# Reading the interface of a minibinder for ribonuclease VapC

The starting design is a 64-residue minibinder that lays two helices against ribonuclease VapC from Alphaproteobacteria. All structures and binding effects here are computed rather than measured, so they may be mistaken.

Target sequence: MTSVVFDASAVLALVRDEPGADKVAPHVGRAAISAVNLQEVVKELLLSGLDEPTTRELLDELRLDVRAHDVAAAYAAAALHAQTRQYGRGLGDRSCLALAMQLGVPALTADREWKKVRVKNLKLEHIR

Starting binder sequence: SKELDKYLKEYDKLMKEYKKYKGDKKKQKEYEKKIKEVLKKIAKVALNIASYLSYLLNNKLPIQ

This is the structural model for those sequences.
Amino acid sequence: MTSVVFDASAVLALVRDEPGADKVAPHVGRAAISAVNLQEVVKELLLSGLDEPTTRELLDELRLDVRAHDVAAAYAAAALHAQTRQYGRGLGDRSCLALAMQLGVPALTADREWKKVRVKNLKLEHIR
Amino acid sequence: SKELDKYLKEYDKLMKEYKKYKGDKKKQKEYEKKIKEVLKKIAKVALNIASYLSYLLNNKLPIQ
């Protein structure tokens, strides 16, 4: 049963053992992530020197429930633009937030800029 | 890992039992305690995965 949605920063904090990793770790195996945010995680791991097969194997160990950015996700993320444009949020951030709202669970993030985000029916959990 | 799968299965079993005792506060507190303990085990396995990734990054093991 999915308990949270991870953004990219939460996954990276866990696998890099950054501050807040201990707050991410209990959700492993029970977290969803948008494929848009997974792309960001994969990019960062490849840039760090891992090859694709190793990256796939390690991320598979996290049992992430990867959710496609389909038509419904696109409309849901776009609907957040008016409420979030003043925070300077990117397309990936809105995909994460829309998924969390769709699933009715918090979004977990290490991004301090999210601390000012206020959206109706959106729950944010800051790991640091 | 097989260890993570084991604890995730245990978590699911405990959650099913927790839901069966809805309205029984004493039983729900018992299962909440057991669920918290399983979550600690899941967290430990997850942090071990992170340690392995950090090891790979620092040693630059190429898997072509």

The binder's first helix follows target loops. Its Leu4 and Leu8 rest on target Val28 and Gly29, its Asp5 forms a salt bridge with target Arg63, and its Tyr11 hydrogen-bonds to target Arg30. The second helix presents a mostly nonpolar face: its Ala43, Ala46 and Leu47 gather around target Ala25, while its Leu53 and Leu57 cover a patch that includes target Val15, Leu50 and Leu58.

Each design is built on and compared with the reference, the best design so far, which is initially the starting one. All changes are in the binder.

## L39I

What happens when Leu39, in the binder's second helix, becomes its isomer isoleucine? Predicted affinity increases, and this design becomes the reference. Leucine only grazes target Pro26 and Arg30, whereas isoleucine, branched nearer the backbone, settles against both. The wider interface shifts too: binder Lys19 reaches target Met1 and binder Ser54 reaches target Arg16, while binder Ala50 leaves target Val15.

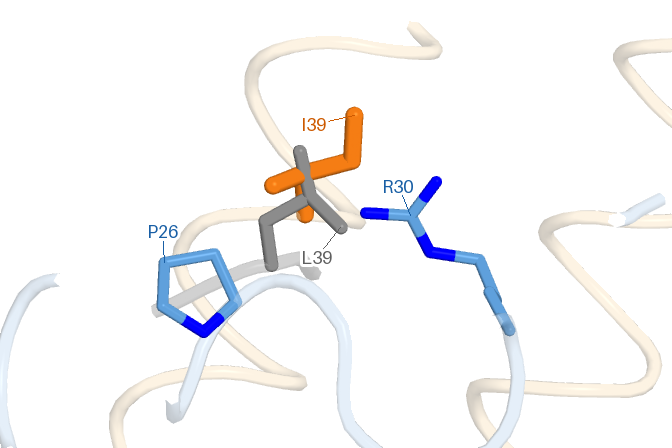
L39I beside target Pro26 and Arg30, with the old side chain gray, the new one orange and target residues blue. The close-ups each come from a single predicted structure, whose polar contacts are dashed; the text counts only contacts that most of the models share.

## L8Q+A43M

How does the binder fare with glutamine at position 8 and methionine at 43? The pair is predicted to be very damaging. Binder Leu8 normally covers target Gly29, and binder Ala43 fits against target Ala25 and Pro26, but this design cannot be placed reliably. Added polarity at the first site or added bulk at the second could be responsible.

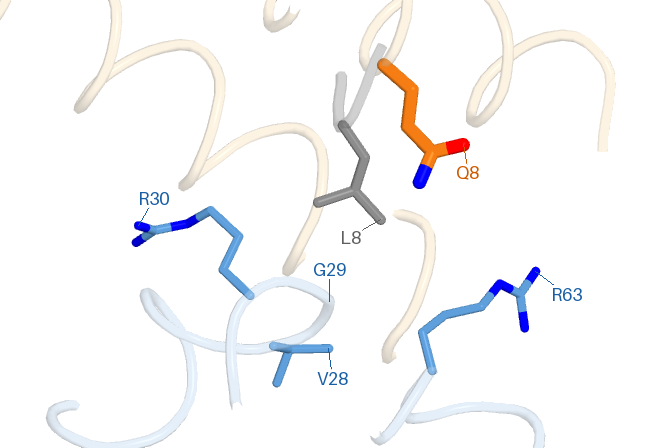
L8Q laid onto the earlier design's pose, near target Val28, Gly29, Arg30 and Arg63.

## A43G+S51K+Y52R+L56V

What follows from making A43G, S51K, Y52R and L56V together along the second helix? The combination is computed to be favorable, and all four changes enter the reference. Binder Arg52 forms a salt bridge with target Glu61, where tyrosine had no lasting partner. Binder Gly43 eases away from target Ala25 and Pro26, while positions 51 and 56 remain marginal or unengaged. The charge pair is a plausible cause, though it is not tested alone.

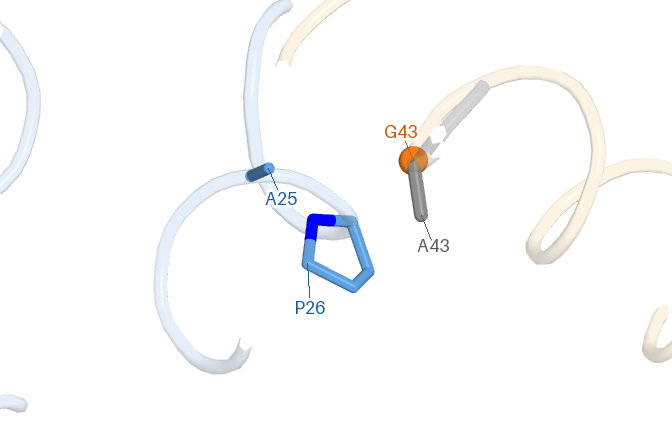
A43G beside target Ala25 and Pro26.

## L4F+L8I+L47K+K51Y

Suppose the first helix takes L4F and L8I, and the second L47K and K51Y: which way does the prediction move? The design comes out far behind. Binder Phe4 and Ile8 both contact target Gly29 and Arg63, but binder Tyr11 loses its hydrogen bond to target Arg30. Binder Lys47 also gives up most of leucine's hold on target Ala21, Asp22 and Ala25. These losses may outweigh the added packing.

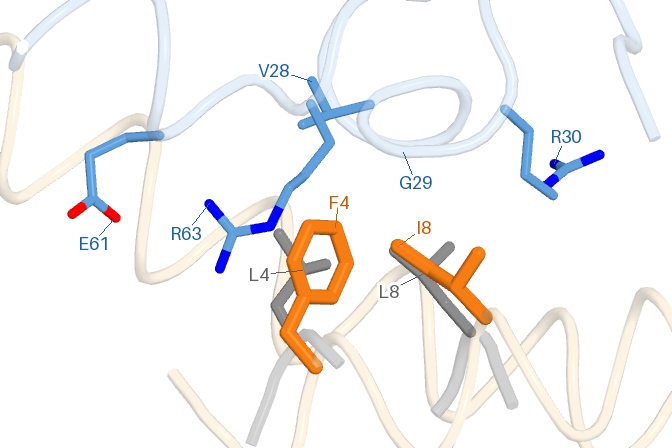
L4F and L8I with target Val28, Gly29, Arg30, Glu61 and Arg63.

## L4Y+S54V

What about tyrosine at binder position 4 with valine at 54? Predicted affinity decreases sharply, and no dependable binding arrangement emerges. In the reference, binder Leu4 lies loosely beside target Val28, Glu61 and Arg63, and binder Ser54 sits against target Arg16. Both replacements are bulkier, so either might crowd its site.

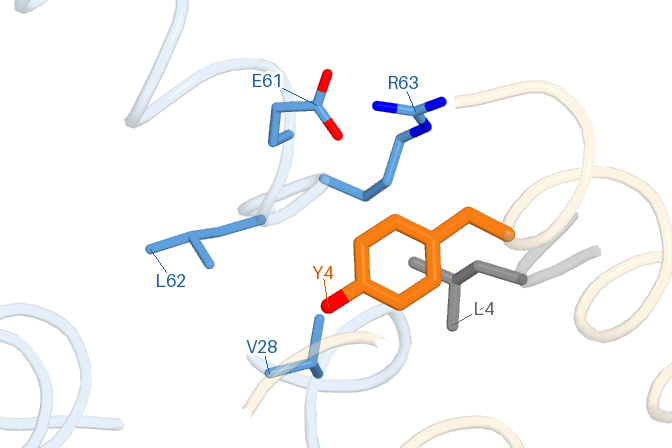
L4Y near target Val28, Glu61, Leu62 and Arg63.

## L4Q+D5E

How do glutamine at 4 and glutamate at 5 affect the start of the first helix? Together they are predicted to be harmful. Binder Gln4 gains a hydrogen bond to target Arg63, but binder Glu5 fails to keep aspartate's salt bridge with that arginine. The bridge from binder Arg52 to target Glu61 also disappears, suggesting that a neutral hydrogen bond is poor compensation for the lost charge pairing.

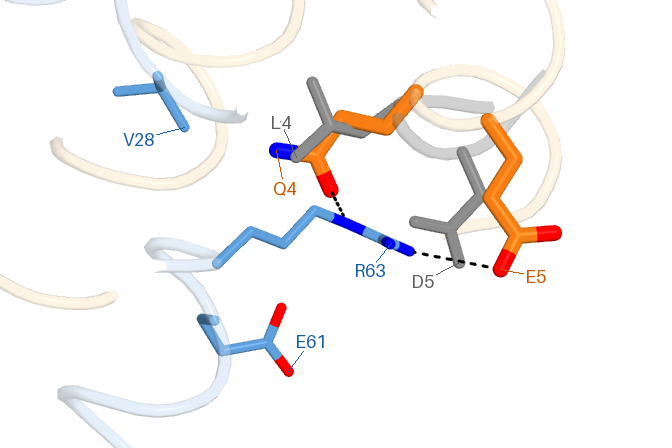
L4Q and D5E with target Val28, Glu61 and Arg63.

## Y11K+I42L

Where does a design with lysine at 11 and leucine at 42 stand? It falls far behind in the prediction, with its position on the target uncertain. Binder Tyr11 normally lies against target Met1 and Arg30 and hydrogen-bonds to the latter, whereas binder Ile42 only skims the surface. Lysine removes the ring and brings positive charge toward an arginine, making it the likelier, though unproven, cause.

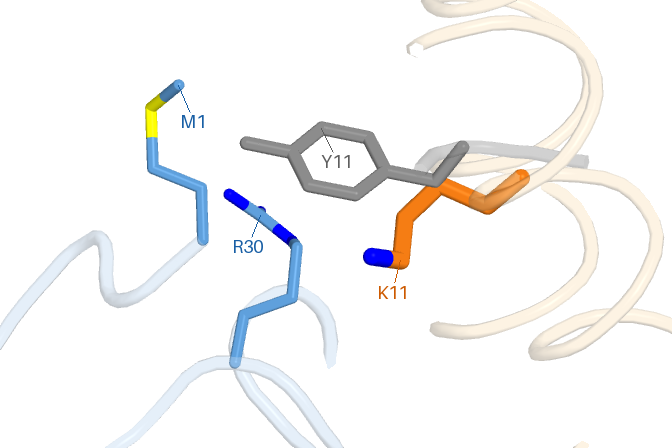
Y11K beside target Met1 and Arg30.

## S1A+Y11W+M15L+I63V

What if Y11W and M15L in the first helix accompany S1A and I63V near the chain ends? This set is computed to be highly unfavorable and yields no trustworthy placement. It disturbs several sites: binder Tyr11 and Met15 both meet target Met1 in the reference, and binder Ile63 meets target Glu57 and Leu58. Tryptophan may fit poorly in tyrosine's place, but the effects cannot be separated.

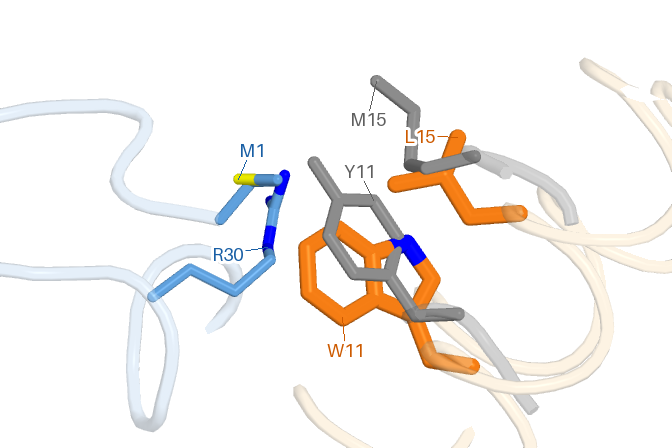
Y11W and M15L with target Met1 and Arg30.

## D5E+Y11F

How do two conservative changes in the first helix, D5E and Y11F, turn out? Predicted affinity decreases. This time binder Glu5 keeps the salt bridge to target Arg63. Binder Phe11 still leans on target Arg30, but it has no hydroxyl for the hydrogen bond and loses touch with target Met1. That points toward a useful role for the tyrosine hydroxyl.

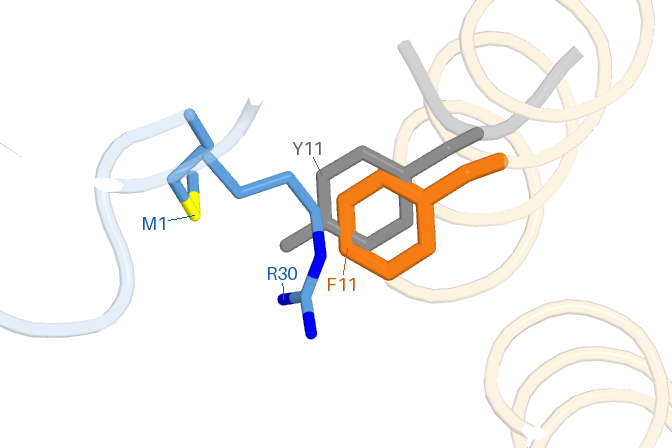
Y11F beside target Met1 and Arg30.

## L8P+K60I

What comes of proline at 8 in the first helix and isoleucine at 60 in the binder's tail? The pair is predicted to be severely damaging. Binder Pro8 still touches target Gly29, but proline tends to distort helices, which may explain why binder Tyr11 loses its contact with target Met1 and its hydrogen bond to target Arg30. Binder Ile60 rests on target Ser48 and Gly49 without lysine's hydrogen bond to that serine's backbone.

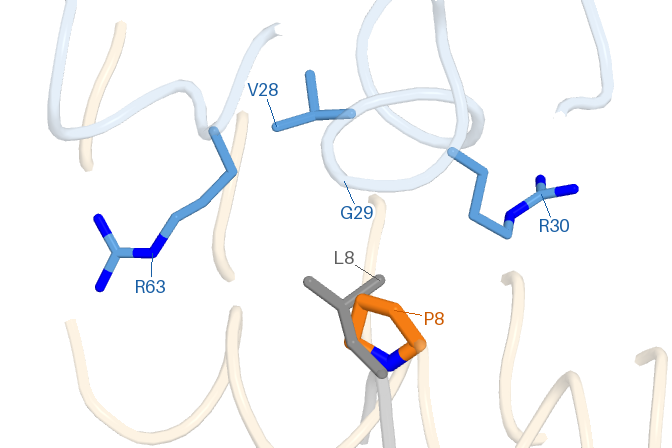
L8P near target Val28, Gly29, Arg30 and Arg63.

## I39L

What does returning binder position 39 to leucine do in the present reference? The reversal is computed to be strongly unfavorable. Both isomers contact target Arg30, and binder Leu57 even gains target Val15, so the contacts do not explain the drop. The direction does agree with the earlier preference for isoleucine.

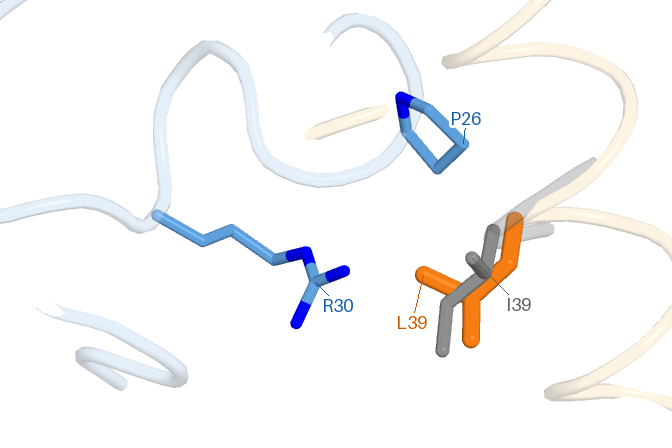
I39L beside target Pro26 and Arg30.

## K16E

Does it matter if Lys16, in the binder's first helix, becomes glutamate? The charge reversal is predicted to be harmless, with essentially no gain either, so the reference stays. Neither side chain engages the target consistently, which probably accounts for the indifference.

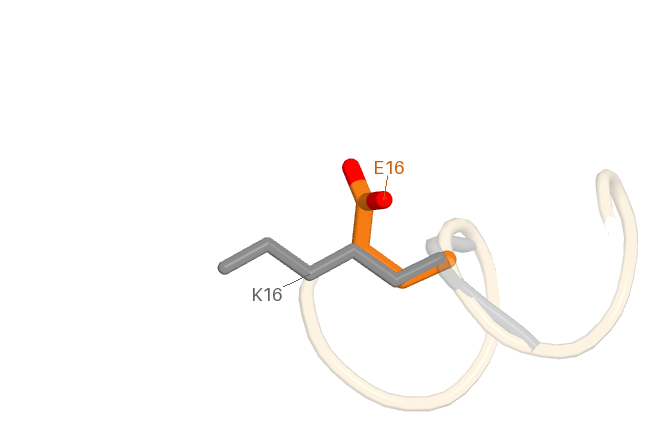
K16E, with no target residue near enough to be drawn.

## Y55L+L57I

How does the end of the second helix respond to leucine at 55 and isoleucine at 57? The design comes out ahead in the prediction and becomes the reference. Binder Ile57 retains leucine's contacts with target Leu45 and Leu50 and adds target Val15 and Leu58. Binder position 55 has no regular target partner before or after, so a better fit to this hydrophobic patch is the likelier explanation.

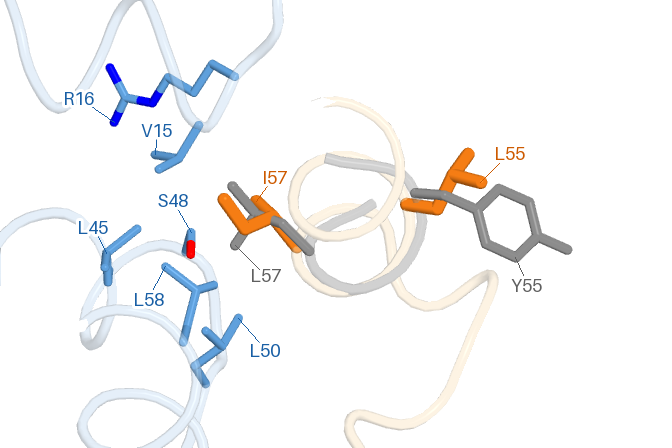
L57I and Y55L with target Val15, Arg16, Leu45, Ser48, Leu50 and Leu58.

## A46G

What is the effect of glycine in place of binder Ala46, midway along the second helix? It is predicted to be harmful. Alanine's methyl group nestles against target Ala25 and Val28, which glycine hardly reaches. Although binder Ile42 gains contact with target Pro26, this apparently does not offset the lost packing or glycine's weaker tendency to form a helix.

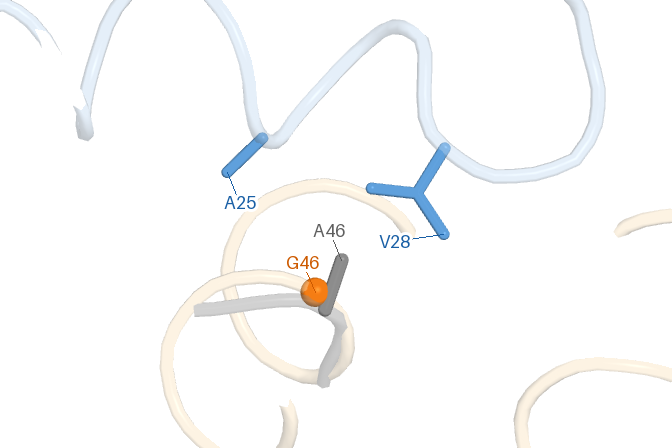
A46G beside target Ala25 and Val28.

## D12N+I57M

And if binder Asp12 becomes asparagine while Ile57 becomes methionine? The result is computed to be unfavorable. Binder Asn12 preserves the hydrogen bond to the backbone of target Met1, and binder Met57 meets the same hydrophobic residues as isoleucine, so their contacts offer little explanation. Nearby, binder Ser54 slips off target Arg16, perhaps because the longer methionine seats the helix differently.

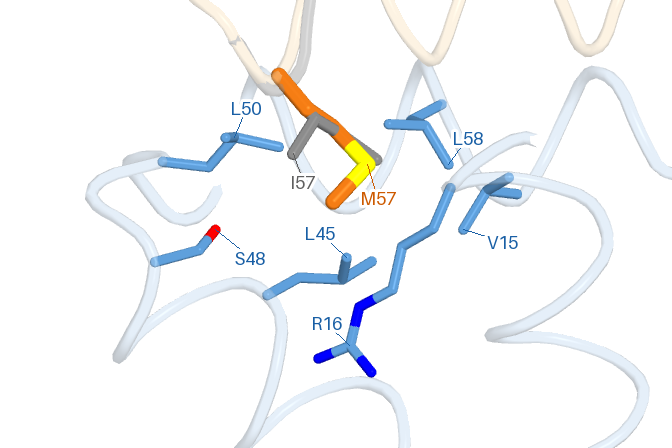
I57M with target Val15, Arg16, Leu45, Ser48, Leu50 and Leu58.

## I42W

What does tryptophan do in place of Ile42 in the binder's second helix? Predicted affinity decreases greatly. Where isoleucine makes only glancing contact, tryptophan lies against target Val28, Gly29 and Arg30 and hydrogen-bonds to that valine's backbone. These gains do not account for the outcome, though the large ring might strain the fit at a loop that the first helix also uses.

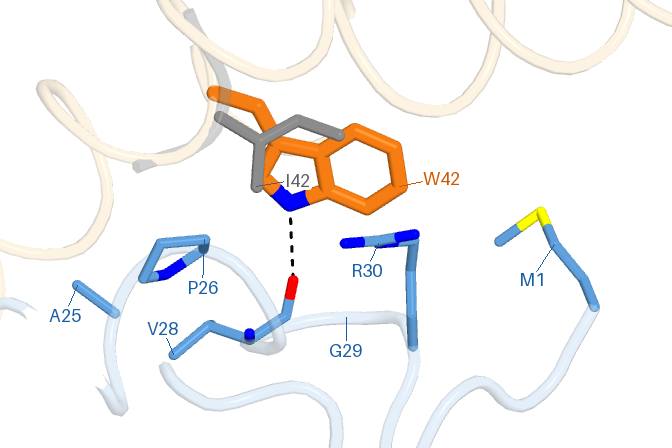
I42W among target Met1, Ala25, Pro26, Val28, Gly29 and Arg30.

## I39W

How does tryptophan fare one helical turn earlier, at binder position 39? It is predicted to be very harmful. The ring trades isoleucine's contact with target Arg30 for packing and a backbone hydrogen bond at target Pro26. Meanwhile binder Tyr11, Asp12 and Met15 all let go of target Met1, suggesting that the added bulk displaces the first helix.

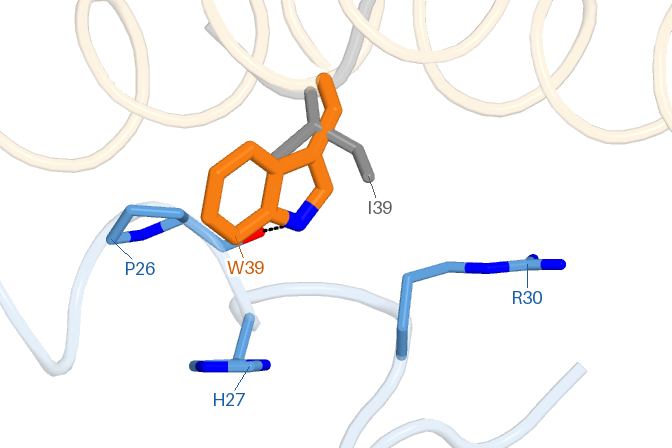
I39W beside target Pro26, His27 and Arg30.

## What this target wants from a binder

The best design overall carries L39I+A43G+S51K+Y52R+Y55L+L56V+L57I, and it comes out far ahead of the start in the prediction.

Final binder sequence: SKELDKYLKEYDKLMKEYKKYKGDKKKQKEYEKKIKEVIKKIGKVALNIAKRLSLVINNKLPIQ

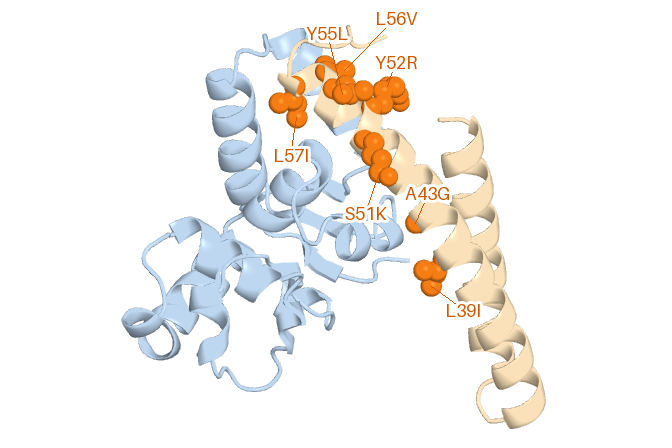
The final complex, with the target pale blue, the binder pale orange and side chains that differ from the start as orange spheres.

On the binder's second helix, the predictions favor closely fitting aliphatic side chains. Single changes support Ile39 against target Arg30 and Ala46 against target Ala25 and Val28. Combined changes suggest keeping binder Leu47 beside target Ala21 and Ala25, and binder Ile57 in the patch of target Val15, Leu45, Leu50 and Leu58. Binder Leu53 and, in the tail, Ile63 add cover around target Leu58.

Around this nonpolar face, the predictions favor matched polar partners: binder Asp5 for target Arg63, binder Arg52 for target Glu61, and the ring and hydroxyl of binder Tyr11 for target Met1 and Arg30. They also favor retaining binder Leu4 and Leu8 over target Val28 and Gly29, and the small binder Ser54 beside target Arg16. These preferences are less certain because they come from grouped changes.

The predictions argue against tryptophan at binder position 39 or 42, leucine at 39 and glycine at 46, and more tentatively against proline in the first helix or lysine at 11 or 47. Extra contacts at one residue are no guarantee of higher predicted affinity, so each change is best judged by how both helices sit afterward.